Scientist: What surface does the binder cover on our target, HEAT repeat-containing protein 1?

Target: MMELSHSLTLNEEALKQIPEAKRPVFIFEWLRFLDKVLVAAQKSDIKGCQKKLVEQLTQLLQECPGPPTRRLLARCLATLFSVGDTFLLFDTVNKCNDILKNKDDSPSFLPTKLAAICCVGSMYEKLGRMMGRSYEETVSILVKALRSAESQTRIEIMLTLEKKEPVHSPIEFIFGKRAEPCSNSEVAPFSPSMRHEHHCAR

Starting binder, a 72-residue minibinder: GDEEITFEEAEELIASMDPETAELFYALDLDFKNAFSPGYSRAVKRVIRSFRRSLLEKIWEKRKEEREKERR

Predicted starting complex, target first:
């Protein structure tokens, strides 16, 4: 009686058998696979493995992922929460925020910090209003990190904050089209001008 | 078309892989049984098959390059 091992999760037993130097390539290919599957997935496809996927994806943050891997990791997390349930969403955001609050600016910690920045950026871009009050908390953490951060971390935070204010063209971004957080309505945490909560009471 | 690999063809390709490539297939759990599992939606099954095929094509191209190098 074999348990199905045909989940979308990372096969950790197989990973242990791969030489350590090649494990980053395997993880990258798994993330590529997962990314393509999640785009096509329904909730029923991931319901049985979503908790394990979140655990594995958040663990990869601690493994100092390089730029292409951290971008895929962030995209996978955001898509996963958009397709699946959100029970672990704020726990995941809290883990990323804890990494961002860490004052360790050493080169060995930088990839983990950059990965956390990528993850919160992708989740806010994809999920928008589902992030609710956590949006304001995360922006506050990123702004505080800018004040104390050096060089590379500062640059990556600024790039991520640019993503939080999506524009359709570089010209709109350069001219500082008033950064209306709700211009795409996906990132507005609360707006008194939301028309669907209002009707003719005005 | 040839986008659907039979069970026997898949086993032959996997058996003929070098050990590191075979471990990648095993670790990604892309063997034949996942491609046809009734537990996934049709859209996900299609993605699994397409990704597996793409990976097999990469293996085929790499072997073709190695054969050409050995002739030198």
């Amino acid at each position: 009686m074999m348990e199905l091992s045909h989940s979308l999760t990372l096969n950790e037993e197989a990973l242990k058998q791969i030489p350590e130097a090649k494990r980053p390539v395997f993880i990258f290919e798994w993330l590529r696979f997962l990314d393509k599957v999640l785009v096509a997935a329904q909730k029923s496809d991931i319901k049985g493995c979503q908790k394990k996927l979140v655990e594995q994806l958040t663990q990869l943050l601690q493994e100092c992922p390089g730029p292409p891997t951290r971008r895929l990791l962030a995209r996978c997390l955001a898509t996963l929460f958009s397709v699946g349930d959100t029970f672990l969403l704020f726990d995941t955001v809290n883990k990323c925020n804890d990494i961002l609050k860490n004052k360790d600016d050493s080169p060995s910690f930088l990839p983990t910090k950059l990965a956390a920045i990528c993850c919160v950026g992708s989740m806010y871009e994809k999920l928008g209003r589902m992030m609710g009050r956590s949006y304001e908390e995360t922006v506050s953490i990123l702004v505080k990190a800018l004040r104390s951060a050096e060089s590379q971390t500062r640059i990556e935070i600024m790039l991520t904050l640019e993503k939080k204010e999506p524009v359709h063209s570089p010209i709109e971004f350069i001219f500082g089209k008033r950064a209306e957080p709700c211009s795409n309505s996906e990132v507005a945490p609360f707006s008194p001008s939301m028309r669907h909560e209002h009707h003719c009471a005005r | 078309g040839d986008e659907e690999i039979t069970f026997e063809e898949a086993e032959e390709l996997i058996a003929s892989m070098d050990p590191e490539t075979a471990e990648l297939f095993y670790a990604l759990d892309l063997d034949f049984k996942n491609a046809f599992s009734p537990g996934y939606s049709r859209a996900v099954k299609r993605v699994i098959r397409s990704f597996r095929r793409s990976l097999l094509e990469k293996i085929w191209e790499k072997r073709k390059e190695e054969r050409e190098k050995e002739r030198r």

Colleague: Mainly a helical face with hydrophobic F26, F33 and V37 among charged residues, plus the loop around L8. The binder meets it with its second and third helices and the loop between them. All structures and binding effects here are computed, not measured.

Scientist: Is the D29F, N34G variant predicted to be the better binder?

Colleague: No, predicted far worse. Binder D29 has no stable contact and N34 only grazes target H6. The variant cannot be placed reliably, which those sparse contacts don't explain.

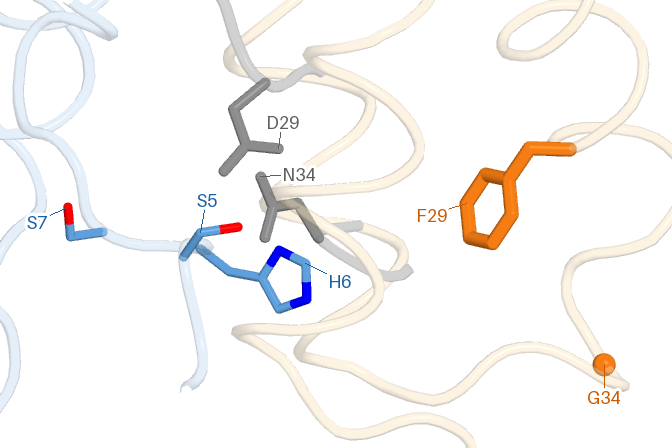
Overlay of D29F and N34G near target S5, H6 and S7, with old side chains gray, new ones orange and target residues blue. These views use one predicted model apiece and draw its polar contacts as dashes; the discussion ignores those that don't recur across predictions.

Scientist: Could you say whether L28M with Y40F is favourable?

Colleague: Unfavourable, by prediction, and the docking becomes uncertain. Binder L28 rests on target F26 and E29, while Y40 lies against L8 and hydrogen-bonds to H6's backbone. Phenylalanine lacks the hydroxyl, but either substitution could be responsible.

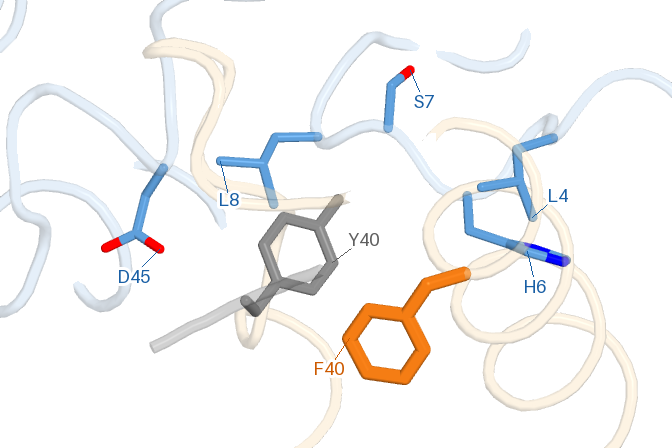
Overlay of Y40F near target H6, L8 and D45.

Scientist: So if I introduce D31Q and K58A, does binding go down?

Colleague: No, predicted binding goes up, and this becomes the template. D31 had no regular partner; Q31 hydrogen-bonds to the backbone of target T9 and N11 and nestles against L10, F26 and W30. Its longer, neutral amide can donate hydrogen bonds where aspartate cannot. K58A removes a positive charge near target R32, so both may help.

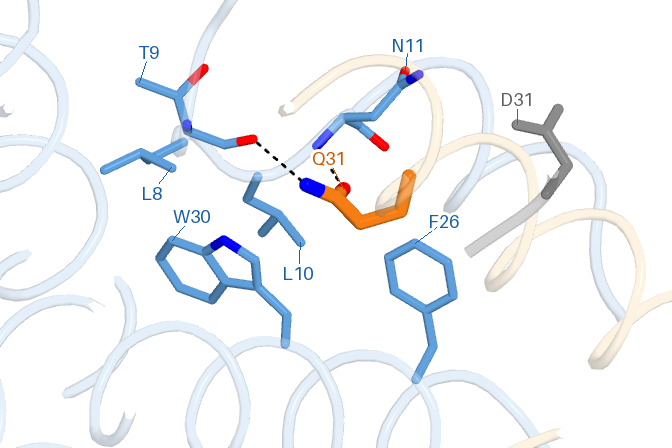
Overlay of D31Q among target T9, L10, N11, F26 and W30.

Scientist: Is the S37L, I48Y variant predicted to bind better?

Colleague: No, far worse, with no dependable placement. Binder S37 makes no lasting contact, but I48 sits against target F33, where tyrosine may be too bulky.

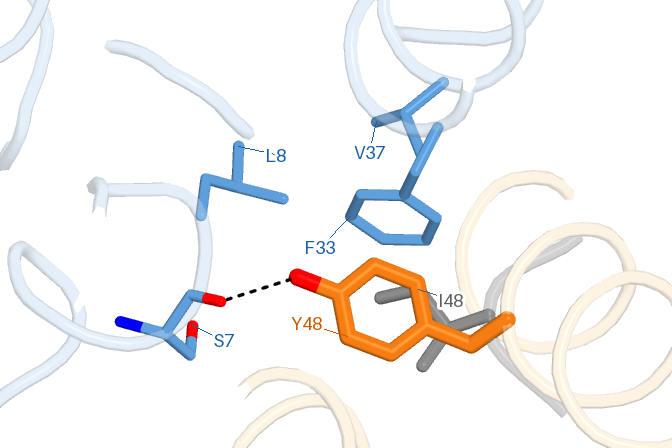
I48Y near target L8, F33 and V37.

Scientist: Is F36E a favourable change?

Colleague: Yes, predicted favourable, and we keep it. Binder F36 had no consistent contact; E36 makes a backbone hydrogen bond to target H6, and binder L24 gains target I174 and F175. Replacing an idle aromatic with a polar residue may help the loop settle.

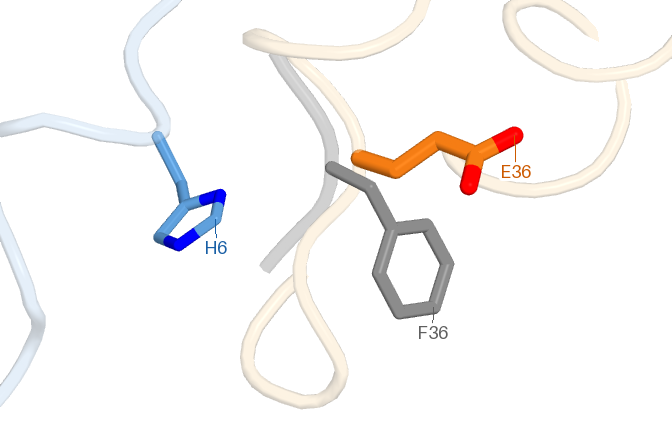
F36E beside target H6.

Scientist: If I introduce E36R and E57G, does binding drop?

Colleague: Yes, it is predicted to drop. R36 loses the bond to target H6, and several contacts with F175 disappear. Position 57 stays off the interface, though glycine could weaken its helix.

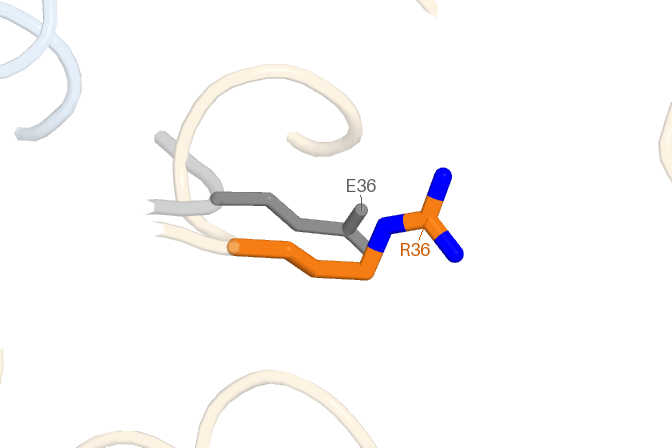
E36R, with no target residue close enough to draw.

Scientist: Is the N34G, Y40F variant the better binder?

Colleague: No, predicted comparable, so the template stays. Binder residue 34 loses a backbone hydrogen bond with target S7. F40 gives up the bond to H6 but still lies against L8 and D45, suggesting the ring matters more than the hydroxyl.

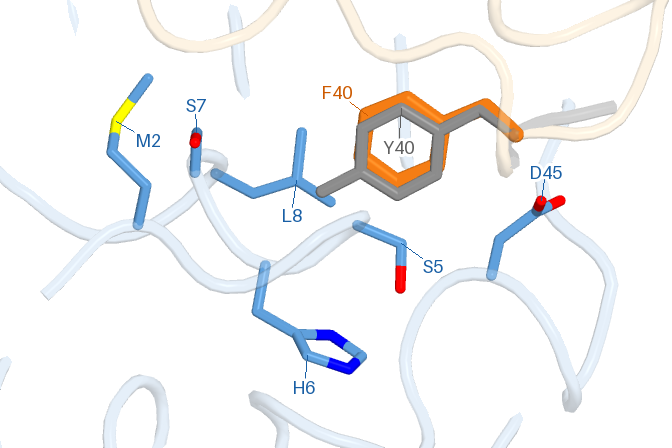
Y40F near target H6, S7, L8 and D45.

Scientist: Would D29F with I48V be favourable?

Colleague: Yes, predicted favourable, and both enter the template. The smaller V48 keeps contact with target F33, while position 29 still has no stable partner. The binder shifts, bringing its L30 onto target A14 and its Q31 off W30. Valine may permit that repositioning, but the substitutions aren't separated. D29F also appeared in a much poorer variant, so context matters.

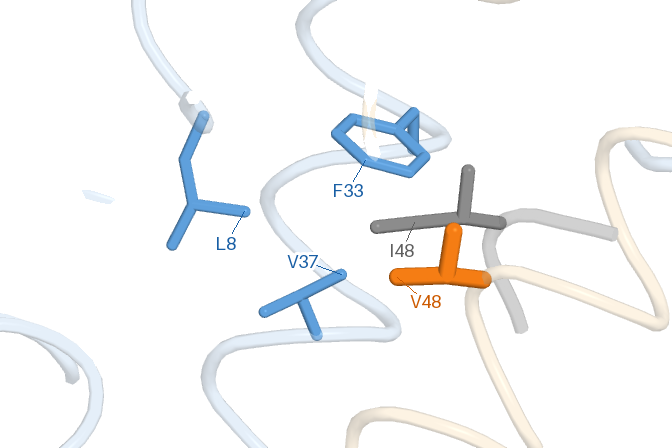
I48V near target L8, F33 and V37.

Scientist: So with E23P and F25Q, does binding go down?

Colleague: Yes, predicted binding falls. Binder residue 23 touches target P19 before and after, and residue 25 stays out of steady contact. The interface doesn't explain it; F25 might support the binder's own fold.

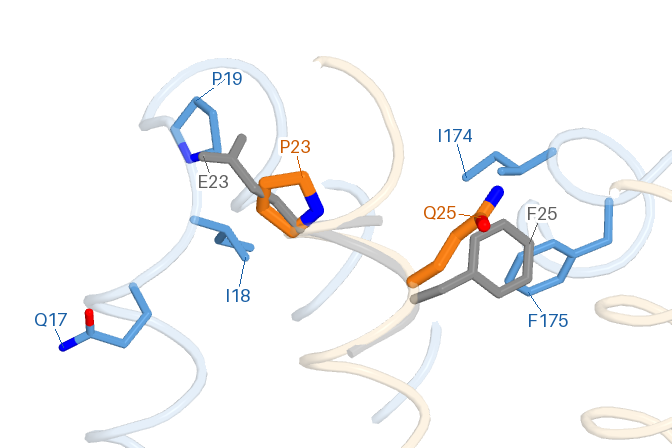
E23P and F25Q near target Q17, I18, P19, I174 and F175.

Scientist: Is the Y40N, A43M variant predicted to be better?

Colleague: No, worse. Binder Y40 leaned on target L8, whereas N40 merely brushes S7 and D45. M43, like alanine, hardly reaches target A40, and binder V44 loses its contact there. Losing the ring plausibly outweighs the few contacts gained elsewhere.

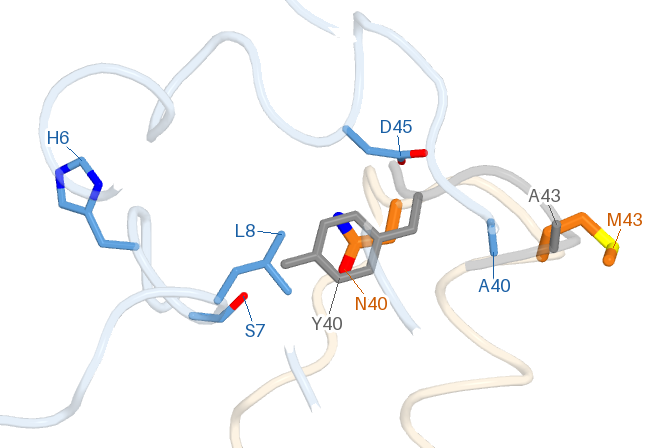
Y40N and A43M near target S7, L8, A40 and D45.

Scientist: Could E23P with Y40F be favourable?

Colleague: Yes, predicted favourable, giving a new template. F40 keeps a ring on target L8. P23 only skims Q17, I18 and P19, where glutamate lay against P19, but binder A27 gains I18. Proline can suit a helix's first turn, though neither substitution earns the credit alone.

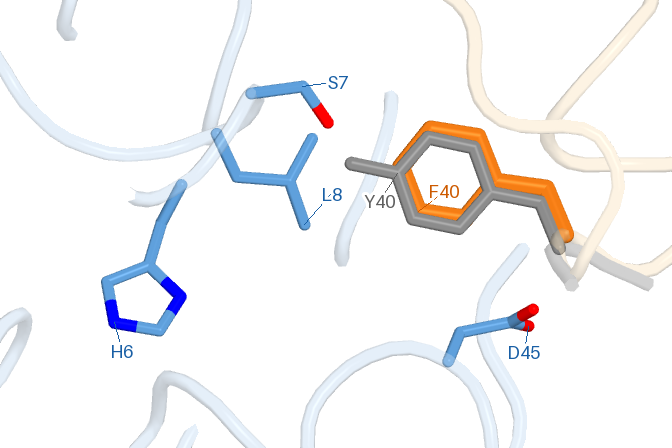
Y40F near target H6, S7, L8 and D45.

Scientist: If I introduce E36D and A43I, does binding go down?

Colleague: Yes, predicted binding drops sharply, and no reliable pose emerges. Binder E36 and A43 only graze target S7 and A40, respectively. Branched isoleucine might crowd the site, or the shorter aspartate might disturb the loop.

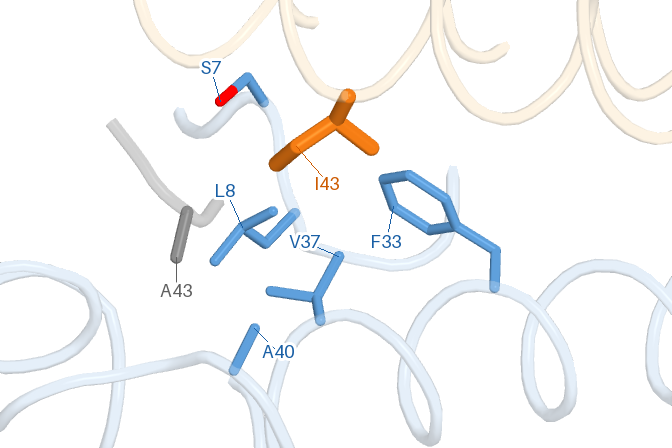
Overlay of A43I near target L8, F33, V37 and A40.

Scientist: Is the N34G, S54E variant the better binder?

Colleague: No, predicted comparable, so we leave it. Binder S54 had no partner, and E54 forms salt bridges with target R32 and K36, while residue 34 remains marginal. Exposed charge pairs often gain little because they compete with water.

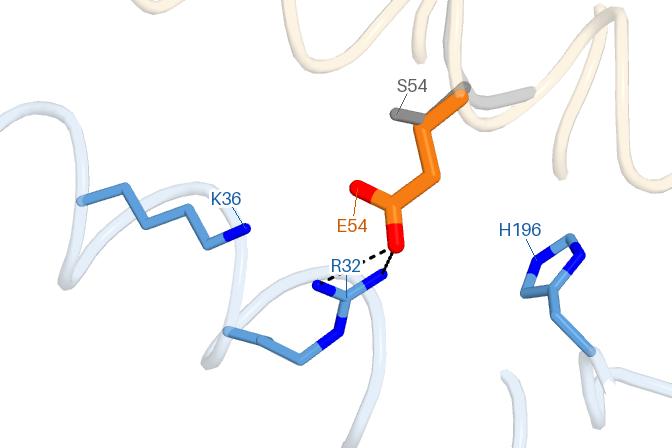
Overlay of S54E near target R32 and K36.

Scientist: Is A43E favourable?

Colleague: Predicted neutral, so it isn't kept. Like alanine, E43 just brushes target A40, and binder F40 adds target L4 and D45 without clear benefit. A longer side chain evidently can fit here.

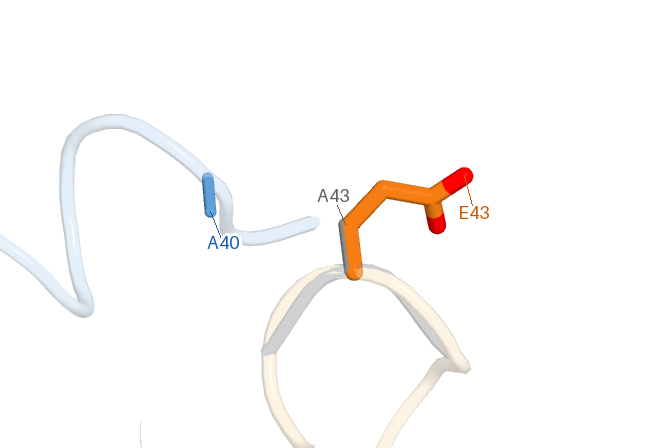
Overlay of A43E beside target A40.

Scientist: And with L28M and E65A, does binding go down?

Colleague: No, it is predicted to hold steady, and the template stands. M28 covers target F26 and E29 as leucine did, fitting a similarly sized hydrophobic residue. Binder position 65 has no stable contact either way.

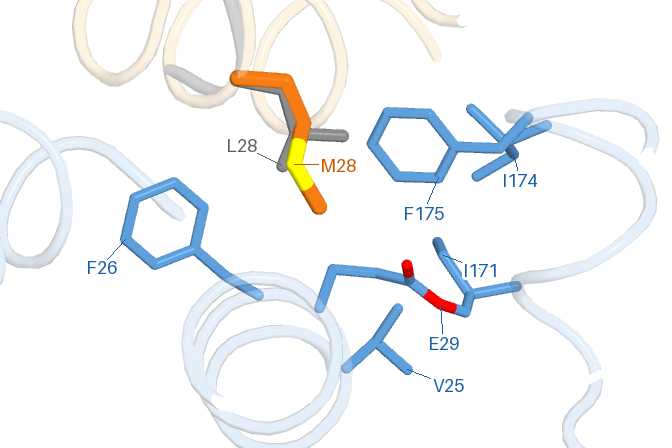
L28M near target V25, F26 and E29.

Scientist: Which design is best overall?

Colleague: The one carrying E23P, D29F, D31Q, F36E, Y40F, I48V and K58A. It is predicted to bind far better than the start, with a confidently modelled interface.

Final binder: GDEEITFEEAEELIASMDPETAPLFYALFLQFKNAESPGFSRAVKRVVRSFRRSLLEAIWEKRKEEREKERR

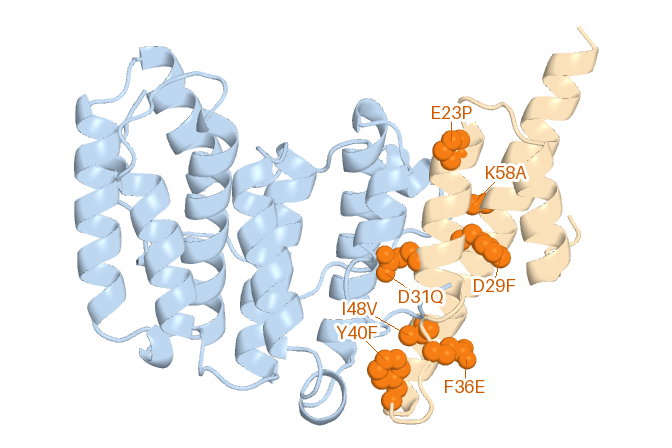
The final complex, with target pale blue, binder pale orange and side chains differing from the start as orange spheres.

Scientist: What does this target want from a binder?

Colleague: The predictions favor hydrophobic cover along its helical face: binder L24, A27 and L28 on target F26, binder F32, V48 and F51 on F33, and compact V44 and V47 on V37. Polar anchors complete it, with binder Q31 bonding to the backbone of target T9 and N11, A35's backbone to S7, and S41 to D45. They also favor an aromatic ring at binder position 40 against target L8, and glutamate at 36.

They lean against tyrosine at 48, asparagine at 40, isoleucine at 43, and arginine or aspartate at 36, though each came with a second substitution. Avoiding positive charge near target R32 looks sensible, but adding salt bridges there brings no clear predicted gain.